Designing a minibinder for a bacterial four-helix bundle protein

This site sets charged side chains beside nonpolar and aromatic ones. A binder must cover the greasy surface without stranding a charge away from water or a partner. The target is a bacterial four-helix bundle protein, and the binder has 73 residues.

Target sequence: MGIGQSETARPEGDFRDLDVWKKCREIRERIWNICRPFPAEEKHRLSDQMIRASRSATANIAEGYGRFHFQETIQFCRQARGSLYELIDHLLVAAECKYIDTSMVEDMTERITIAIKMLNGYIKYVRSRKNKT

Starting binder: GAAERLRDLLRRAREAVLRDPKEARRLAREFKRLYKETLASIKDPKERKEFKLELGRADNRAMSAGFIAADLE

Computed backbone of the complex, before any changes:
């Protein structure tokens, strides 16, 4: 089941089937491509920071999904949310440095904001299961 | 049967989450209602357990979709 996250893998109802994880994966892929043409001096600076933040978002969702206690799941989701906000700030820095234009910042910020809203909803769902009614 | 109706509701809800969050919420609520009604109608403990095993993951996904849709509007 955990053969891989490539499009050839067949997820079987684990974190890969979570809509919020899928949305963050799309952002992760876009960030990789956005960073490619950045100046070489950014490879271990801004590019590295953006790529790590985008990968941290999906990794934290996956790790939270694997936790037995809903309380831990919520905490990892909060960490993923923090990485998404960090990524927005990095995009603003990239725009200030003229590595990307305003339309790219607006497009990516919108996508990341949607992911944050989806993550907020997922956190509320997990909290509702923890509280039971 | 009810299982197929539930799977159809889930598929439609998940497809709607980003494009029409209000419809996704409506479908998620309909899923919840049908799931609870169906489960309550099953008297045999073994059959009830099998239904939960078959459809429990779908129920979790439908509930999650509803919460996500509510945050998206």

All structures and binding changes here come from computer prediction rather than laboratory measurement.

Initially, the binder's first helix directs Arg14 toward the target's Asp17 and Asp19. Its third helix also reaches Asp17 and lies along the target helix bearing Ile114 through Ser128. Each variant carries substitutions in the binder and is compared with the incumbent, the best design so far.

1. Problem: Is the target predicted to be bound less tightly after changing arginine 61 to isoleucine? Solution: Yes, less tightly. Arg61, on the third helix, forms a salt bridge with the target's Asp17, whereas the variant has no reliable binding arrangement. Isoleucine removes the charge and introduces a stiff, branched side chain, and either could matter.

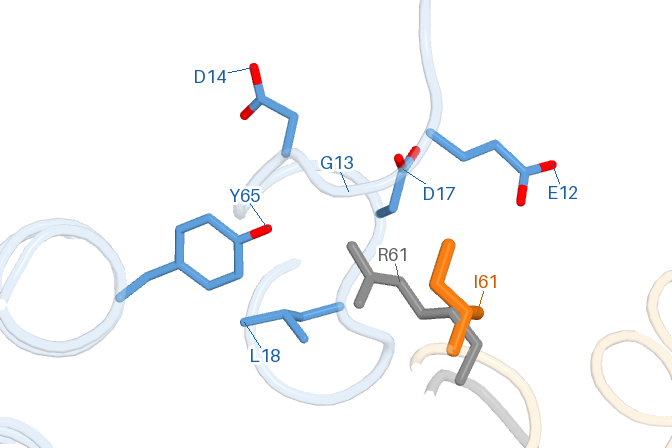
Arginine 61 to isoleucine near the target's Asp17, with the old side chain gray, the new one orange and target residues blue. Here and below, any dashes link polar atoms that lie close in one sampled model; the text goes by what most predictions agree on, which may be fewer bonds.

2. Problem: Determine whether predicted binding rises after changing arginine 61 to methionine and phenylalanine 67 to alanine. Solution: No, it falls, and the binder cannot be placed confidently. Besides Arg61's charge, the variant gives up a third-helix ring that lies against the target's Gly121, Lys124, Tyr125 and Ser128. Alanine probably leaves that surface uncovered, but this variant alone cannot separate the effects.

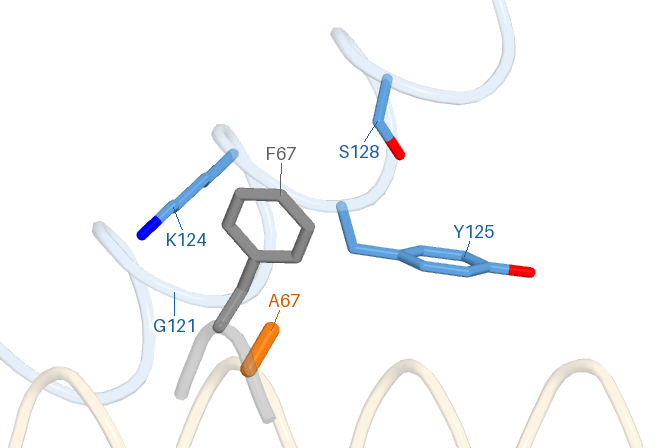
Phenylalanine 67 to alanine beside the target's Gly121, Lys124, Tyr125 and Ser128.

3. Problem: Is isoleucine 68 to aspartate expected to harm or help the complex? Solution: It is predicted to be harmful. Ile68 rests on the target's Met118 and Gly121, while the variant finds no convincing fit. Burying a carboxylate against this nonpolar patch is probably costly.

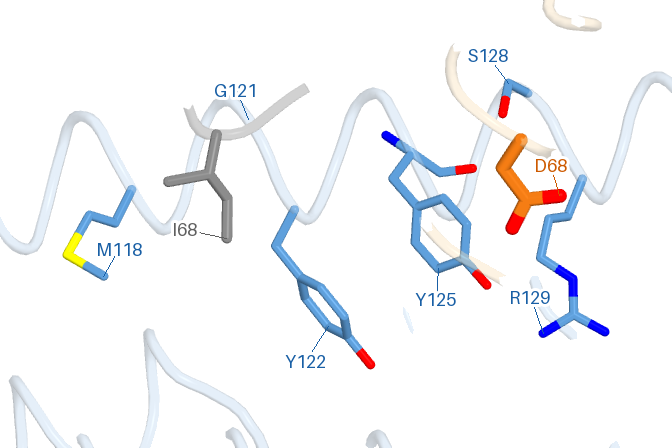
Isoleucine 68 to aspartate, laid onto the earlier pose near the target's Met118 and Gly121.

4. Problem: Is the interaction likely to be reinforced by arginine 61 to methionine alone? Solution: No, it is likely left as is. Met61 only grazes the target's Asp17, which now pairs with the binder's Arg57 and loses its salt bridge to Arg14. This exchange may compensate for the missing charge. It also suggests that shape matters in variant 1 and that Ala67 is the liability in variant 2.

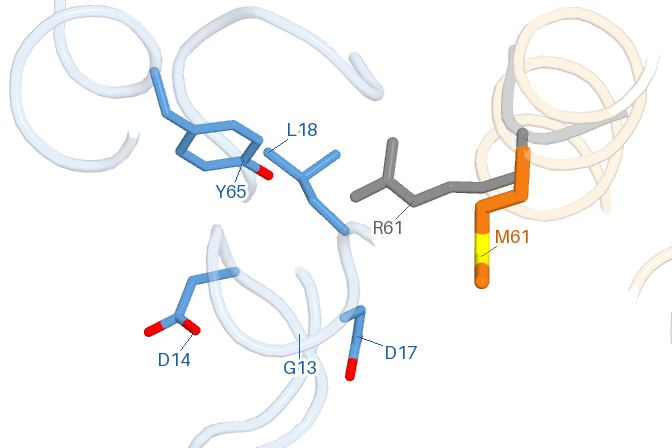
Arginine 61 to methionine near the target's Asp17 and Leu18.

5. Problem: Is the target predicted to be bound less tightly after changing arginine 14 to phenylalanine and arginine 61 to histidine? Solution: Yes, less tightly, with no dependable placement. In the incumbent, Arg14 hydrogen-bonds to the backbone of the target's Asp17 and forms salt bridges with Asp17 and Asp19, despite the target's positive Lys22 nearby. Replacing it together with Arg61 plausibly leaves this acidic patch short of partners.

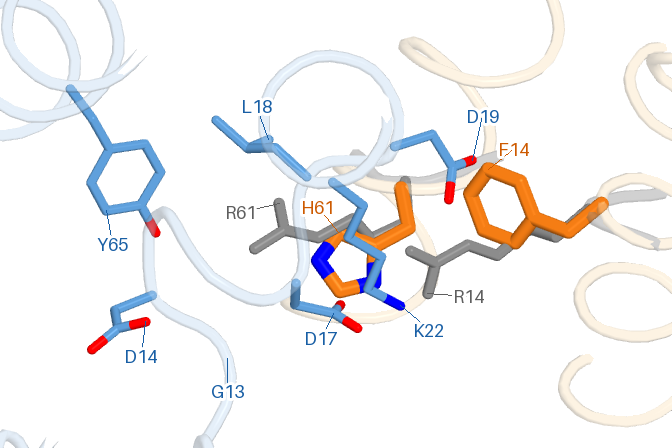
Arginine 14 to phenylalanine and arginine 61 to histidine, laid onto the earlier pose near the target's Asp17, Asp19 and Lys22.

6. Problem: Determine whether computed binding rises after changing serine 64 to isoleucine and leucine 72 to methionine. Solution: No, it falls. On the third helix, Ser64 touches the target's Tyr125, and Leu72 covers its Ile114, Lys117 and Met118. The variant's position is too uncertain to show which replacement fits poorly.

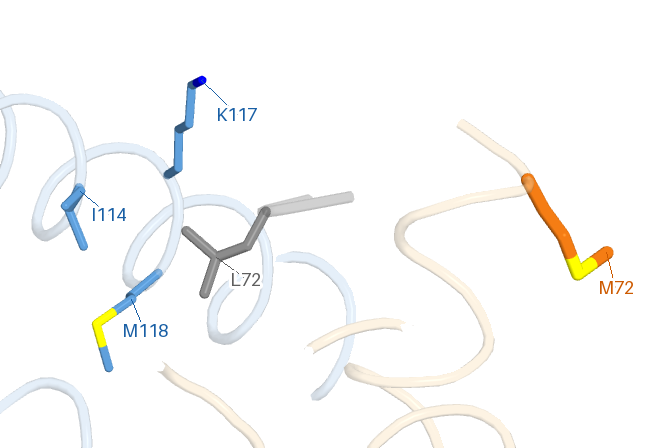
Leucine 72 to methionine, laid onto the earlier pose beside the target's Ile114, Lys117 and Met118.

7. Problem: Is changing leucine 18 to valine and arginine 57 to lysine expected to harm or help the complex? Solution: The pair is predicted to help, and this variant becomes the incumbent. In a binder loop, Leu18 merely brushes the target's Ile114 and Met118, whereas Val18 settles against Met118. Lys57 loses the arginine's contact with the target's Gly13, and the binder's Phe67 leaves Gly121. Snugger loop packing may outweigh these losses, though neither substitution is tested alone.

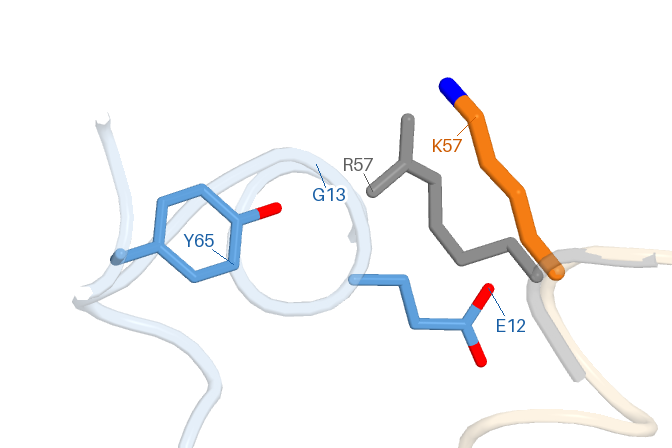
Arginine 57 to lysine near the target's Glu12, Gly13 and Tyr65.

8. Problem: Is the interaction likely to be reinforced by lysine 57 to leucine and isoleucine 68 to valine? Solution: No, it is likely much undermined, and no clear arrangement emerges. Lys57 has no lasting target contact, while Ile68 here meets the target's Met118, Gly121 and Tyr122. Valine may be too short to fill that space, although Leu57 could share the blame.

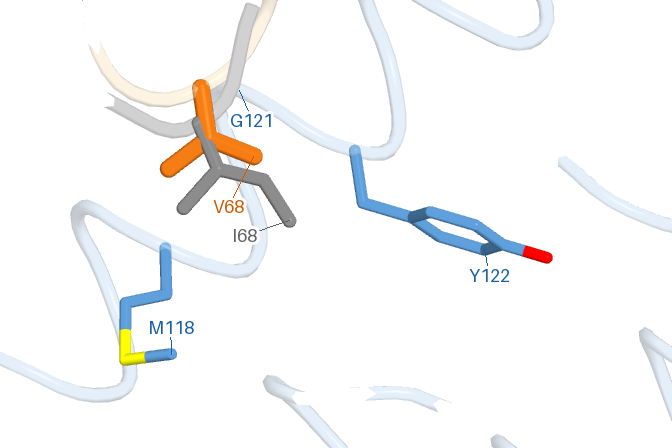
Isoleucine 68 to valine, laid onto the earlier pose near the target's Met118, Gly121 and Tyr122.

9. Problem: Is the target predicted to be bound less tightly after changing aspartate 71 to glutamate? Solution: No, far more tightly, so Glu71 joins the incumbent. Like aspartate, it lies against the target's Asn120, Gly121 and Lys124 and forms a salt bridge with Lys124, but it also reaches Lys117. The binder's Val18 gains contact with the target's Ile114, and Phe67 returns to Gly121. The extra methylene seemingly preserves the charge pairing while letting the surfaces seat better.

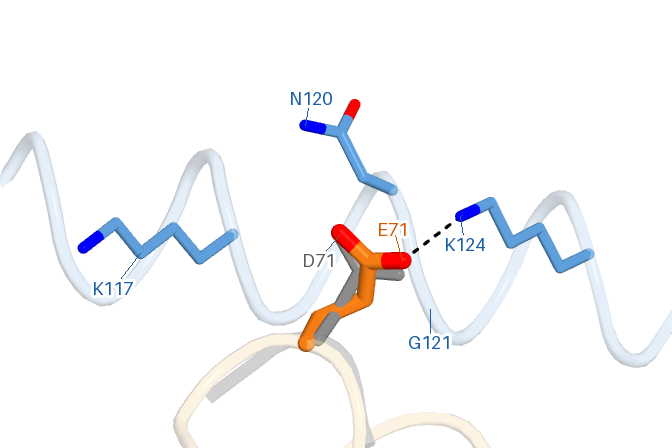
Aspartate 71 to glutamate beside the target's Lys117, Asn120, Gly121 and Lys124.

10. Problem: Determine whether predicted binding rises after changing alanine 58 to proline and phenylalanine 67 to tryptophan. Solution: No, it falls steeply, leaving no trustworthy complex. Ala58 makes no steady target contact, but proline can kink the third helix. Tryptophan may also crowd the place Phe67 occupies beside the target's Lys124 and Tyr125.

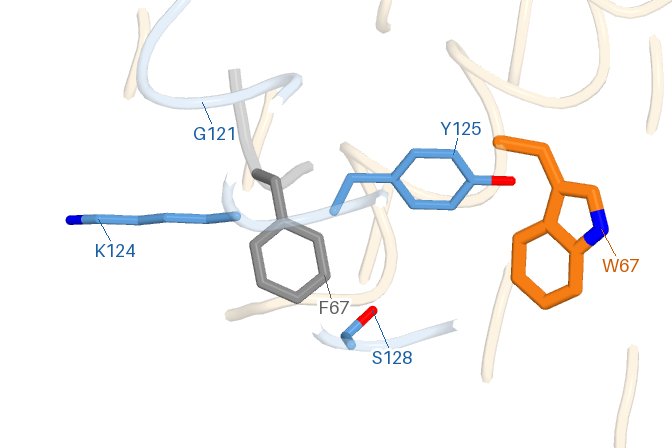
Phenylalanine 67 to tryptophan, laid onto the earlier pose near the target's Gly121, Lys124, Tyr125 and Ser128.

11. Problem: Is changing arginine 7 to methionine, arginine 14 to lysine and isoleucine 68 to tyrosine expected to harm or help the complex? Solution: The set is predicted to be harmful. Position 7, on the first helix, has no steady target contact either way. Lys14 keeps the salt bridge to the target's Asp19 but loses the arginine's hold on Asp17. Tyr68 keeps the target's Met118, leaves Gly121 and reaches Asp19, Val20 and Tyr122. The lost polar contacts or the bulkier ring could be responsible.

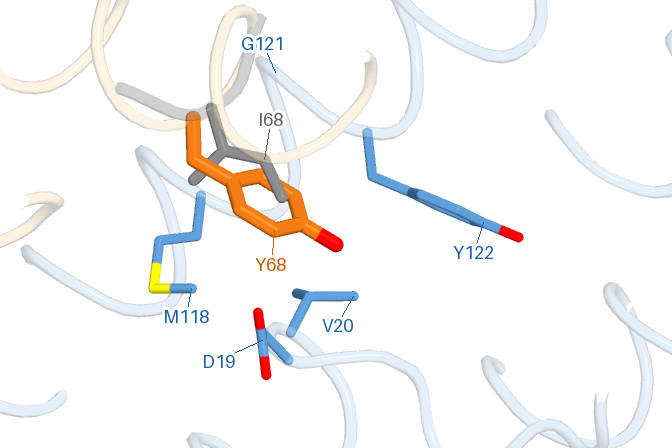
Isoleucine 68 to tyrosine among the target's Asp19, Val20, Met118 and Tyr122.

12. Problem: Is the interaction likely to be reinforced by leucine 10 to phenylalanine, asparagine 60 to phenylalanine and serine 64 to threonine? Solution: No, it is likely severely undermined. Position 10 remains without steady target contact. Asn60 skims the target's Tyr125 and Arg129, whereas Phe60 presses on its Leu18 and Tyr125. Thr64 has only a light touch on Tyr122 and Tyr125, where serine sits against Tyr125. The binder shifts: Arg61 takes over Arg14's hydrogen bond to the target's Asp17 but nears the like-charged Lys22, Arg14 loses its Asp17 salt bridge, and Val18 leaves Ile114. The new packing apparently comes at the expense of the existing fit.

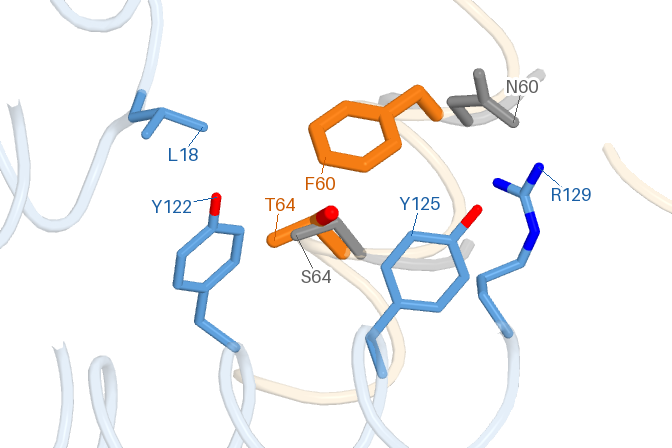
Asparagine 60 to phenylalanine and serine 64 to threonine near the target's Leu18, Tyr122, Tyr125 and Arg129.

13. Problem: Is the target predicted to be bound less tightly after changing phenylalanine 67 to tryptophan alone? Solution: Yes, far less tightly. Phe67's seat on the target's Gly121, Lys124, Tyr125 and Ser128 gives way to an uncertain arrangement, perhaps because the fused rings are too wide. Tryptophan could therefore account for variant 10 without the proline.

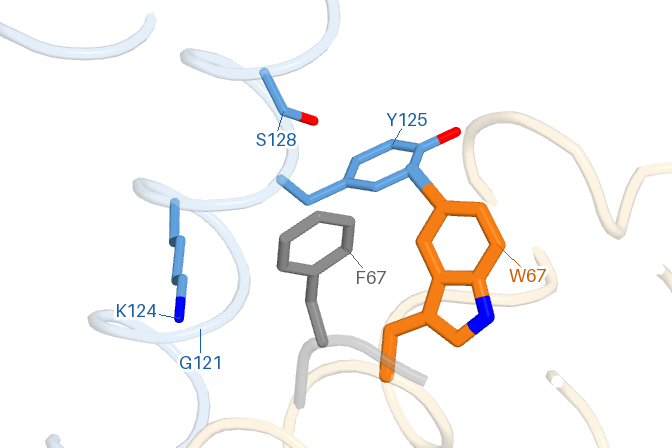
Phenylalanine 67 to tryptophan beside the target's Gly121, Lys124, Tyr125 and Ser128.

14. Problem: Determine whether computed binding rises after changing serine 64 to methionine, phenylalanine 67 to tyrosine and leucine 72 to phenylalanine. Solution: Yes, it rises, and all three enter the incumbent. Met64 extends serine's contact with the target's Tyr125 to its Leu18 and Tyr122. Tyr67 keeps the target's Lys124, Tyr125 and Ser128 but not Gly121, while Phe72 covers Ile114, Lys117 and Met118 as leucine does. Fuller nonpolar packing is a plausible cause, though the credit cannot be divided.

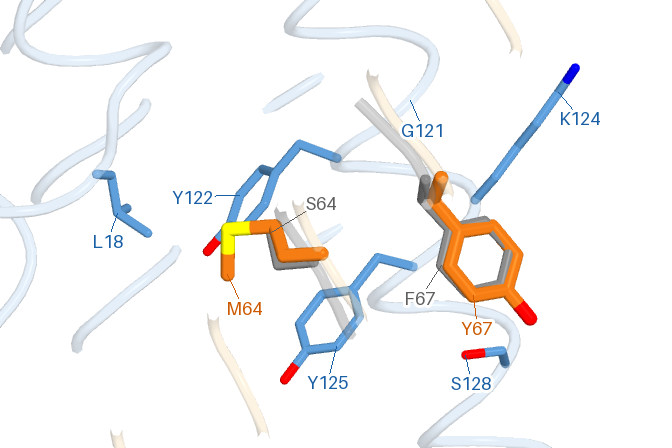
Serine 64 to methionine and phenylalanine 67 to tyrosine near the target's Leu18, Tyr122, Lys124 and Tyr125.

15. Problem: Is changing glutamate 71 to leucine and phenylalanine 72 to tryptophan expected to harm or help the complex? Solution: The pair is predicted to be very harmful, with no credible docking. Leucine cannot reproduce Glu71's salt bridge to the target's Lys124, and tryptophan may overfill Phe72's place against Ile114, Lys117 and Met118. Either or both may contribute.

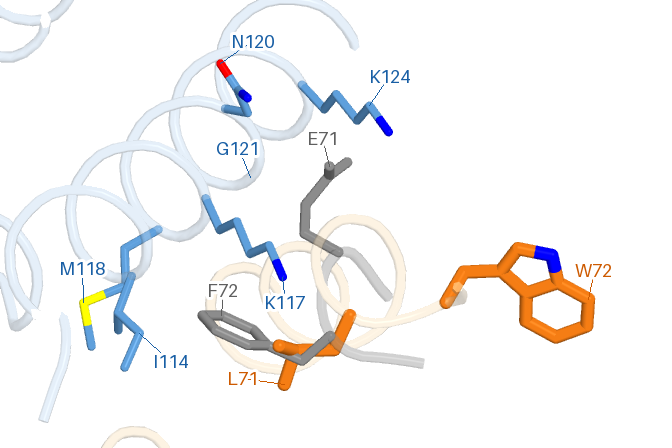
Glutamate 71 to leucine and phenylalanine 72 to tryptophan near the target's Ile114, Lys117, Met118 and Lys124.

16. Problem: Is the interaction likely to be reinforced by methionine 64 to tryptophan? Solution: No, it is likely greatly undermined, and the binder's placement becomes doubtful. Flexible Met64 fits among the target's Leu18, Tyr122 and Tyr125, where a rigid indole probably lacks room.

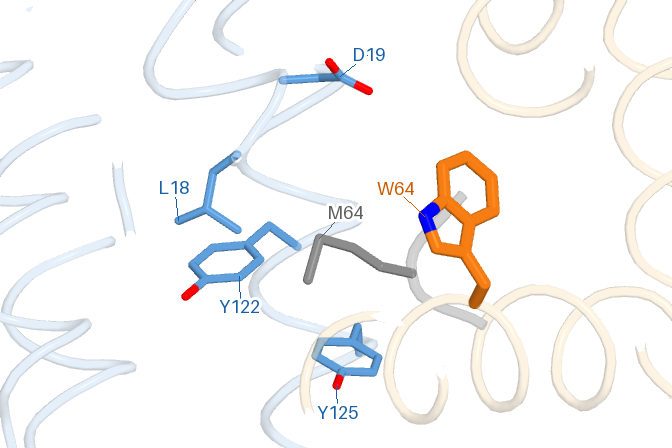
Methionine 64 to tryptophan, laid onto the earlier pose among the target's Leu18, Tyr122 and Tyr125.

Variant 14 is the best design overall, with a confidently modelled interface and far better predicted binding than the start. It carries the substitutions Val18, Lys57, Met64, Tyr67, Glu71 and Phe72.

Final binder: GAAERLRDLLRRAREAVVRDPKEARRLAREFKRLYKETLASIKDPKERKEFKLELGKADNRAMMAGYIAAEFE

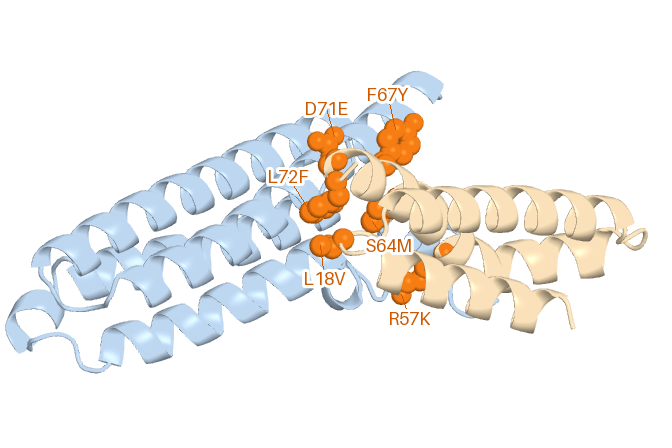
The final complex, with the target pale blue, the binder pale orange and side chains that differ from the start shown as orange spheres.

The predictions favor well-placed charges flanking closely fitted packing. On the binder, they favor arginine at 14 for the target's Asp17 and Asp19, supported by Arg61, although methionine is tolerated at 61 while Arg57 is present. Glutamate at 71, pairing with the target's Lys124 and reaching Lys117, gives the clearest predicted gain from a single substitution.

For packing, they favor Val18, Ile68 and Phe72 over the target's Ile114 and Met118 patch, with Met63, flexible Met64 and a single aromatic ring at 67 around its Tyr125. Several of these preferences rest on combined substitutions, and position 63 is never varied.

They disfavor tryptophan at 64 or 67, aspartate at 68 and isoleucine at 61. Less certainly, they argue against shrinking 67 or 68, replacing Arg14, removing the acid at 71 or enlarging 72 to tryptophan.